# Designing a nanobody against a blue copper protein-like target

The site on this blue copper protein-like target from Caryophyllales poses a problem of mixed chemistry. It consists largely of loops, where serines, threonines and charged residues lie beside a few hydrophobic side chains. A binder has to cover the nonpolar surface while compensating the polar groups for the water they lose.

Target sequence: MNKKLSTIAISYITILIYLGYAQVISSKVYTVGDNHGWGPGNDYSKWAKGKTFYKGDILVFHYAEGYSVDEVDAKRFKKCDSTYSLYSATDGNSSITLKKSGVHYFIGGLFNECSQGMNLTLTVN

Starting nanobody (VHH) sequence: EVQLVESGGGLVQAGGSLRLSCVASGISDLSDLTAWYRQPPGNERDWVATIRRRGTAYADSVKGRFTVSRDNAKNTLYLQMNSLEPEDTATYYCWDYRHRIWGQGTLVTVSS

All structures and binding effects here are computed, and none has been measured. Numbering is sequential along each chain and follows no antibody scheme. Each variant is made from the running best, initially the starting design, which has no reliably modelled position on the target.

## 1. Positions 50 and 52

Changing the binder's threonine 50 to valine and arginine 52 to phenylalanine, both in CDR2, is predicted to diminish binding. Two polar side chains become hydrophobic, but neither design docks convincingly, so contacts cannot explain the result. The starting design remains the running best.

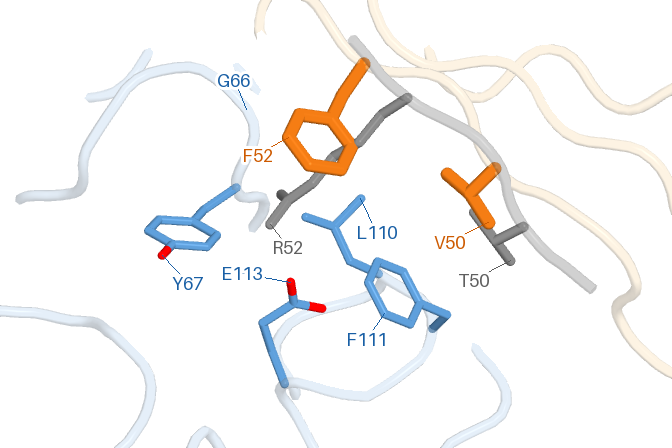
Arginine 52 to phenylalanine and threonine 50 to valine, with old side chains gray, new ones orange, and target residues including Gly66, Leu110 and Phe111 blue. Here and below, any dashes link polar atoms that lie close in one sampled model; the text goes by what most predictions agree on, which may be fewer bonds.

## 2. Positions 97 and 98

With tyrosine 97 changed to isoleucine and arginine 98 to glutamine, predicted binding is weaker. CDR3 gives up an aromatic ring, a hydroxyl and a positive charge. The binder's placement is still uncertain, leaving the cause open, and neither change is kept.

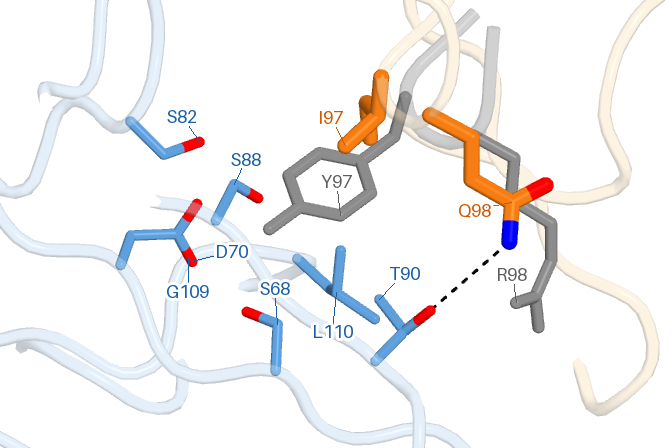
Tyrosine 97 to isoleucine and arginine 98 to glutamine, with target Asp70, Ser88, Thr90 and Leu110.

## 3. Positions 30 and 100

Changing leucine 30 to alanine in CDR1 and arginine 100 to lysine in CDR3 is expected to help. The binder now takes a well-defined position, in which the Lys100 amine hydrogen bonds to target Ser88. Ala30 makes no consistent contact, although it could contribute indirectly. This variant becomes the running best.

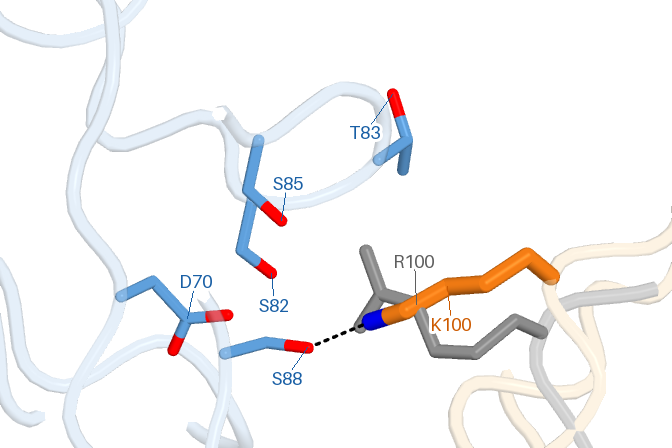
Arginine 100 to lysine, with target Asp70, Ser85 and Ser88.

## 4. Positions 33, 55 and 57

A variant changing leucine 33 to isoleucine in CDR1, plus glycine 55 to leucine and alanine 57 to glycine in CDR2, is predicted to bind far better. Ile33 rests against target Leu110, as leucine does. Leu55 extends a glancing contact with target Phe111 to Glu65 and Gly66, while Gly57 only brushes the Phe111 ring that alanine packs against.

Elsewhere, binder Thr50 gains packing against Leu110. Binder Arg52 loses its Gly66 backbone hydrogen bond, its Phe111 packing and its salt bridge to target Glu113. A better fit around Leu110 may outweigh these losses, but no single change can take the credit. All three carry forward.

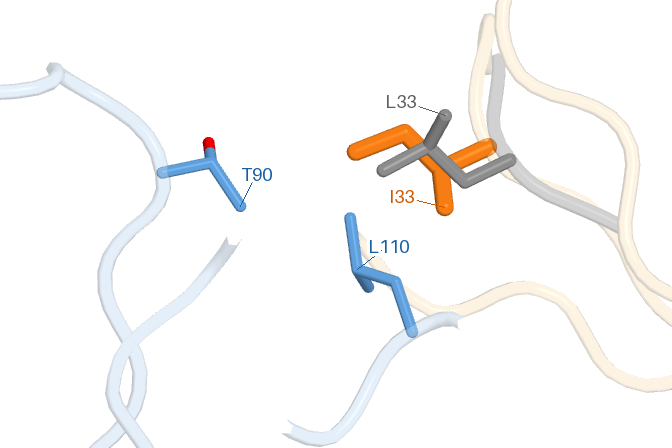
Leucine 33 to isoleucine, with target Thr90 and Leu110.

## 5. Positions 52 and 53

In CDR2, changing arginine 52 to asparagine and arginine 53 to lysine is predicted to stabilize the complex. Where Arg52 only skims the target, the shorter Asn52 hydrogen bonds to the backbone of target Gly66. Lys53 gives up arginine's salt bridge with target Glu65, but binder Arg54 takes it over and lies against Glu65 and Gly66. The pair seems to seat CDR2 more closely on this loop, and the variant becomes the running best.

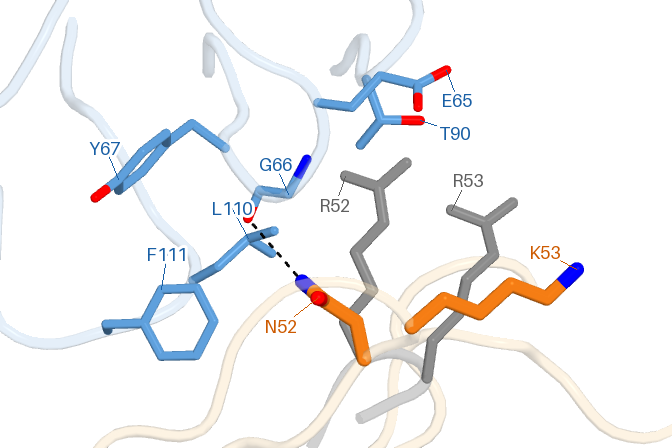
Arginine 52 to asparagine and arginine 53 to lysine, with target Glu65, Gly66 and Tyr67.

## 6. Positions 52 and 57

Changing asparagine 52 to arginine and glycine 57 to proline is expected to hurt greatly. Arg52 packs against target Gly66 but bonds to the Thr90 backbone instead, and Pro57 presses on target Phe111. Meanwhile, binder Thr50 loses its packing with Leu110 and Phe111, and binder Arg54 its packing with Glu65. Proline's rigid backbone may distort CDR2, though its effect is not isolated. Both changes are dropped.

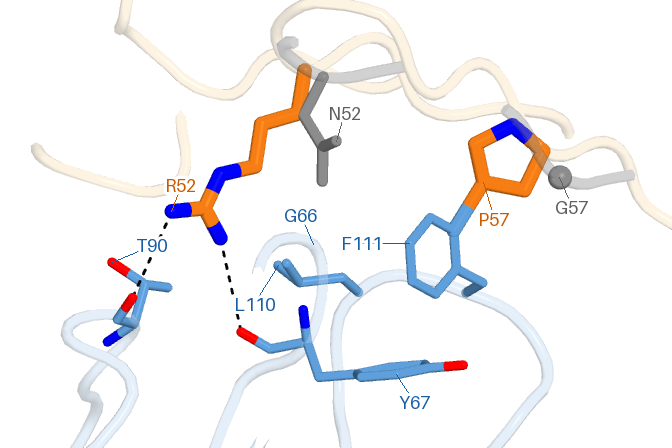
Asparagine 52 to arginine and glycine 57 to proline, with target Gly66, Thr90 and Phe111.

## 7. Positions 50 and 97

When threonine 50 changes to arginine and tyrosine 97 to glutamate, predicted binding is far weaker. In the running best, Thr50 hydrogen bonds to the backbone of target Leu110 and nestles against Leu110 and Phe111. Tyr97 bonds to target Asp70 and lies across Asp70, Ser88, Thr90 and Leu110. The variant has no dependable placement and is discarded. Arginine may be too long for the space, and glutamate may repel Asp70.

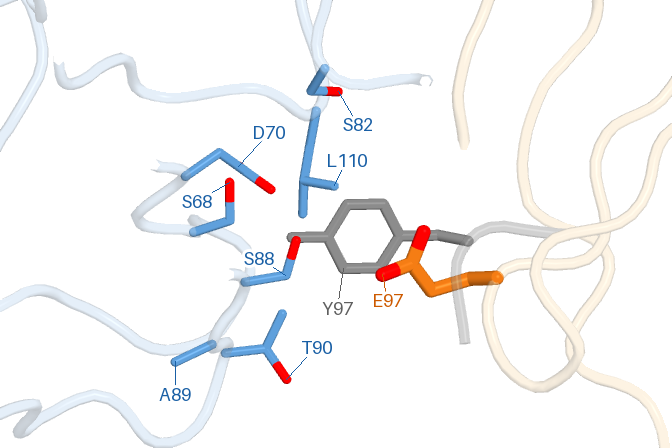
Tyrosine 97 to glutamate, with the variant laid onto the earlier design's pose beside target Asp70, Ser88, Thr90 and Leu110.

## 8. Positions 33, 52 and 54

Changing isoleucine 33 to valine, asparagine 52 to proline and arginine 54 to histidine is predicted to destabilize the complex severely. No clear binding mode emerges. Valine plausibly shortens the reach to target Thr90 and Leu110, proline cannot donate a hydrogen bond to Gly66, and mostly neutral histidine is a poor salt bridge partner for Glu65. The running best stands.

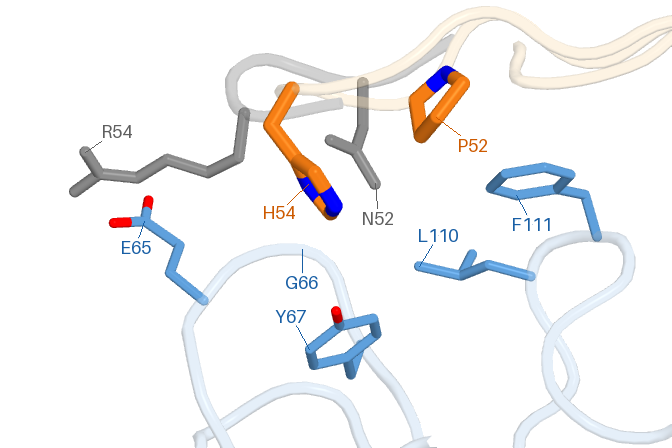
Arginine 54 to histidine and asparagine 52 to proline, with target Glu65, Gly66 and Tyr67.

## 9. Positions 54 and 97

The variant changing arginine 54 to lysine and tyrosine 97 to lysine is predicted to bind worse. Lys54 preserves arginine's contacts with target Glu65 and Gly66. Lys97 forms a salt bridge with target Asp70, bonds to the Ser82 backbone and still meets Leu110, but no longer covers Ser88 and Thr90. Binder Lys100 also loses its Ser88 bond, while binder Trp95 and Trp102 gain contacts with target Tyr84. The new interactions apparently cannot replace the ring's broad packing, and the variant is set aside.

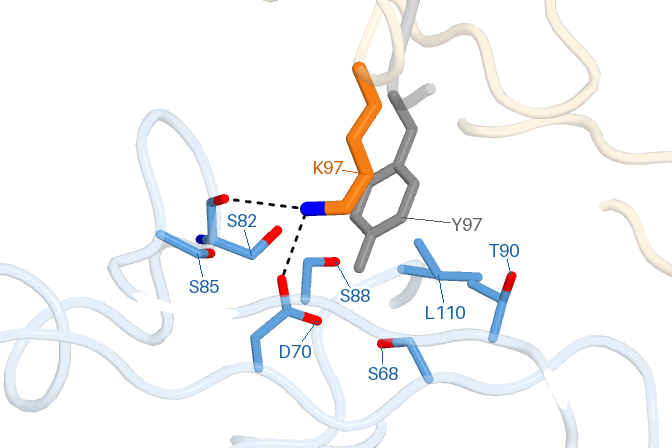
Tyrosine 97 to lysine, with target Asp70, Ser82, Ser88 and Leu110.

## 10. Positions 54 and 58

Changing arginine 54 to lysine and tyrosine 58 to asparagine leaves predicted binding about the same. Lys54 retains the salt bridge and packing with target Glu65, though not the Gly66 packing. Either residue at CDR2 position 58 merely grazes target Asn112. Lysine thus seems adequate at 54, which points to position 97 as the likelier problem in variant 9. Neither change is adopted.

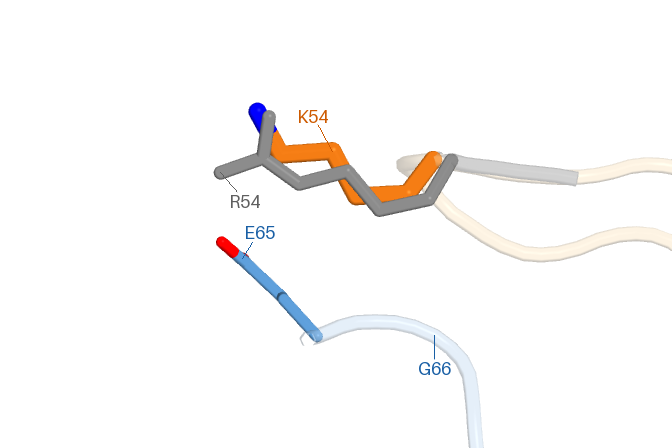
Arginine 54 to lysine, with target Glu65 and Gly66.

## 11. Positions 52 and 98

Changing asparagine 52 to phenylalanine and arginine 98 to serine is expected neither to help nor to hurt appreciably. Phe52 trades the backbone hydrogen bond for packing against target Glu65 and Gly66, and position 98 has no lasting contact either way. Binder Arg54 disengages, but Lys53 picks up the Glu65 salt bridge, and the backbone of binder Arg45 bonds to target Lys79. These exchanges appear to balance, and the running best is unchanged.

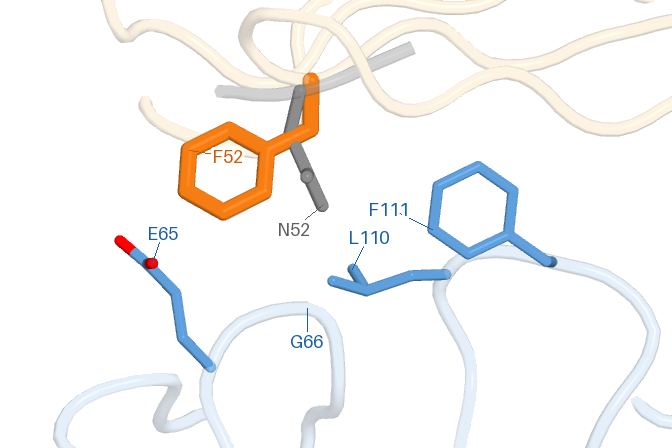
Asparagine 52 to phenylalanine, with target Glu65, Gly66, Leu110 and Phe111.

## 12. Positions 50, 52 and 100

Changing threonine 50 to isoleucine, asparagine 52 to aspartate and lysine 100 to aspartate is predicted to diminish binding sharply. The binder docks differently, with Ile50 against target Tyr63 and Asp52 bonded to Tyr67, while Asp100 finds no steady partner. Their former hydrogen bonds to Leu110, Gly66 and Ser88 are gone. Losing the threonine hydroxyl and adding acids near an acidic site may both contribute. Nothing carries forward.

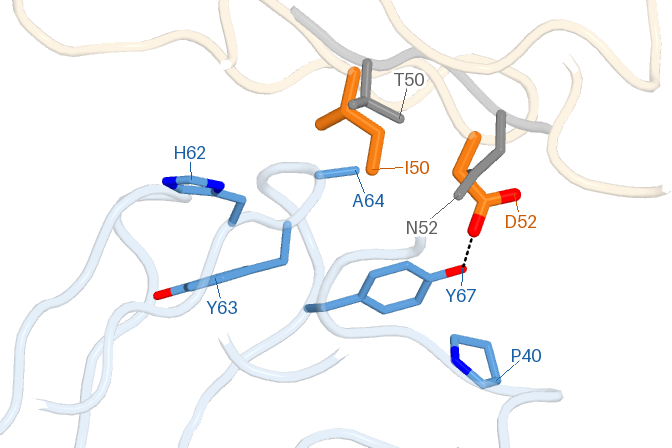
Threonine 50 to isoleucine and asparagine 52 to aspartate, with the old binder laid onto the new pose beside target Tyr63 and Tyr67.

## 13. Positions 57 and 97

With glycine 57 changed to serine and tyrosine 97 to leucine, the nanobody is predicted to bind much worse. Leu97 meets target Gly109 in place of tyrosine's partners, and Ser57 brushes Asn112 instead of Phe111. The binder shifts, costing Ile33 its packing and Thr50 its hydrogen bond. New contacts from binder Lys53 to target Glu65 and from Arg54 to Tyr67 apparently do not compensate, so both changes are dropped.

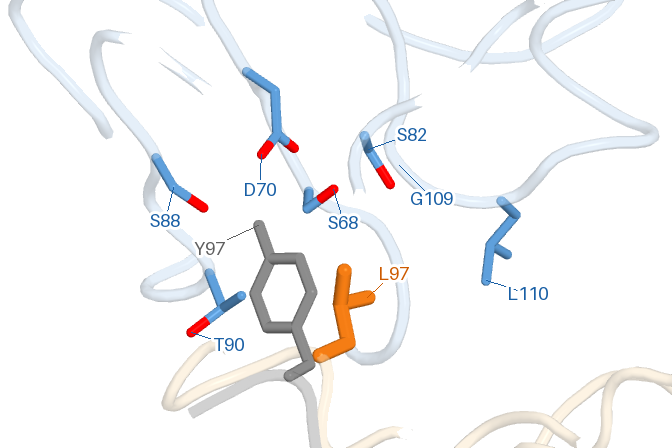
Tyrosine 97 to leucine, with target Asp70, Gly109 and Leu110.

## 14. Positions 52, 55 and 57

Changing asparagine 52 to aspartate, leucine 55 to serine and glycine 57 to lysine is expected to hurt badly. In the running best, Leu55 packs against target Gly66, Tyr67 and Phe111, a surface serine is probably too small and polar to cover. Aspartate may repel target Glu65, and lysine may crowd Phe111. The variant cannot be placed reliably and is not kept.

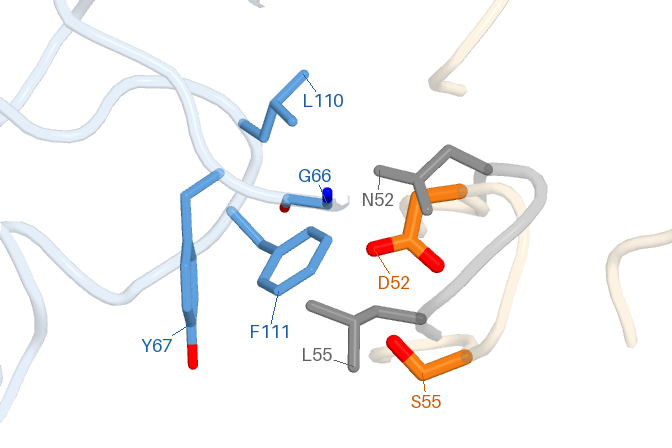
Leucine 55 to serine and asparagine 52 to aspartate, with target Gly66, Tyr67 and Phe111.

## 15. Positions 56, 95 and 97

After changing threonine 56 to glycine, tryptophan 95 to leucine and tyrosine 97 to asparagine, predicted binding is much weaker. Thr56 in CDR2 only grazes target Phe111, whereas Trp95 rests on target Thr83 and Tyr97 spans from Asp70 to Leu110. Removing both CDR3 rings seems the likelier cause, although the variant yields no trustworthy complex to inspect. The running best stays.

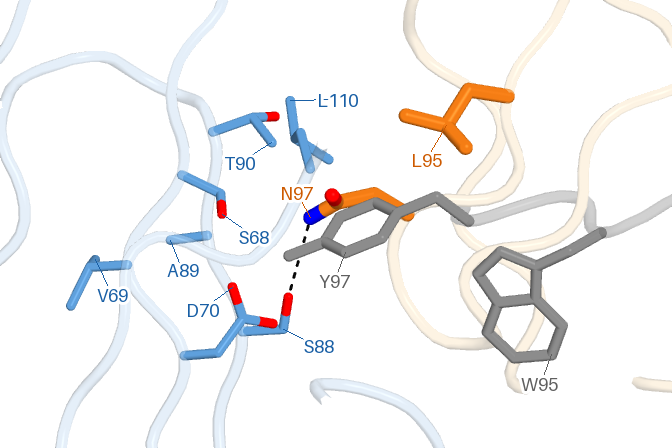
Tyrosine 97 to asparagine and tryptophan 95 to leucine, with target Asp70, Ser88, Thr90 and Leu110.

## 16. Positions 33 and 50

Changing isoleucine 33 to leucine and threonine 50 to tryptophan is predicted to destabilize the complex greatly. Both original residues touch target Leu110, and their replacement leaves the docking uncertain. Leu33 is compatible with a defined complex in variant 3, so suspicion falls mainly on tryptophan, which is bulky and lacks threonine's hydroxyl. Neither change is retained.

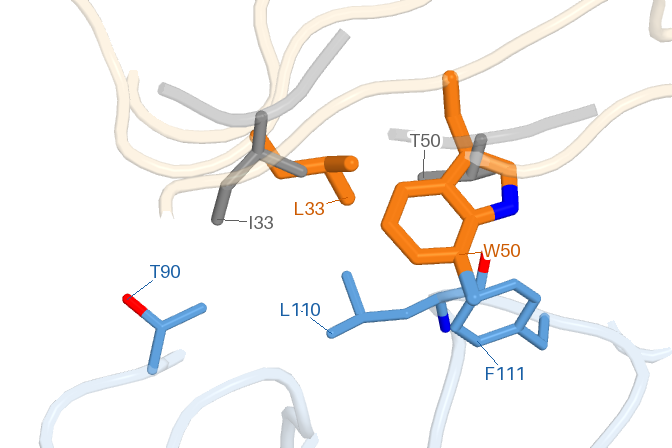
Threonine 50 to tryptophan and isoleucine 33 to leucine, with target Thr90, Leu110 and Phe111.

## 17. Positions 55, 57 and 97

A variant changing leucine 55 to phenylalanine, glycine 57 to serine and tyrosine 97 to serine is predicted to bind far worse. It finds no convincing position on the target. Ser97 keeps a hydroxyl but probably cannot match tyrosine's reach to target Asp70 or its packing, and the larger CDR2 residues may fit poorly around Phe111. The variant is discarded.

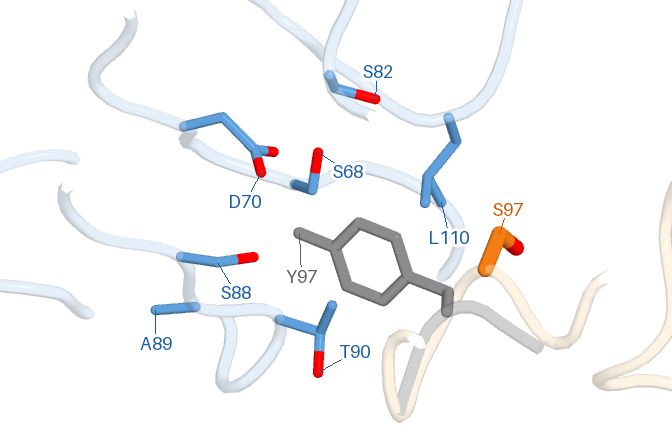
Tyrosine 97 to serine, with target Asp70, Ser88, Thr90 and Leu110.

## The final design and what the target wants

Variant 5 is the best overall and is predicted to bind far better than the start, with a confidently modelled interface. It carries Ala30, Ile33, Asn52, Lys53, Leu55, Gly57 and Lys100.

Final sequence: EVQLVESGGGLVQAGGSLRLSCVASGISDASDITAWYRQPPGNERDWVATINKRLTGYADSVKGRFTVSRDNAKNTLYLQMNSLEPEDTATYYCWDYRHKIWGQGTLVTVSS

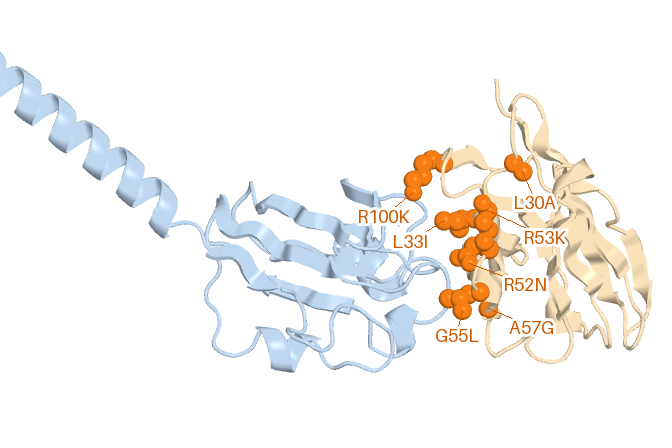
The whole final complex, with the target pale blue, the binder pale orange and side chains that differ from the start as orange spheres.

The predictions favor close packing around target Leu110 and Phe111, supplied by aliphatic Ile33 and Leu55 and by the small Thr50, which also bonds to the target backbone. At 97 they favor tyrosine, combining broad packing with a hydrogen bond to target Asp70. Binder Tyr37, Trp95 and Trp102 gather on target Thr83, while framework Trp47 covers Phe111 and Asn112, and framework Glu44 pairs with target Lys79.

Among the polar contacts, the predictions favor a positive CDR2 residue, at 53 or 54, facing target Glu65, and a donor such as Lys100 facing Ser88. Position 52 can engage Gly66 through either an asparagine hydrogen bond or phenylalanine packing.

The predictions disfavor replacing Tyr97, putting bulky or purely hydrophobic residues at 50, enlarging Gly57, and adding acids at 52, 97 or 100. Because every variant combines changes, these preferences are inferred from recurring patterns.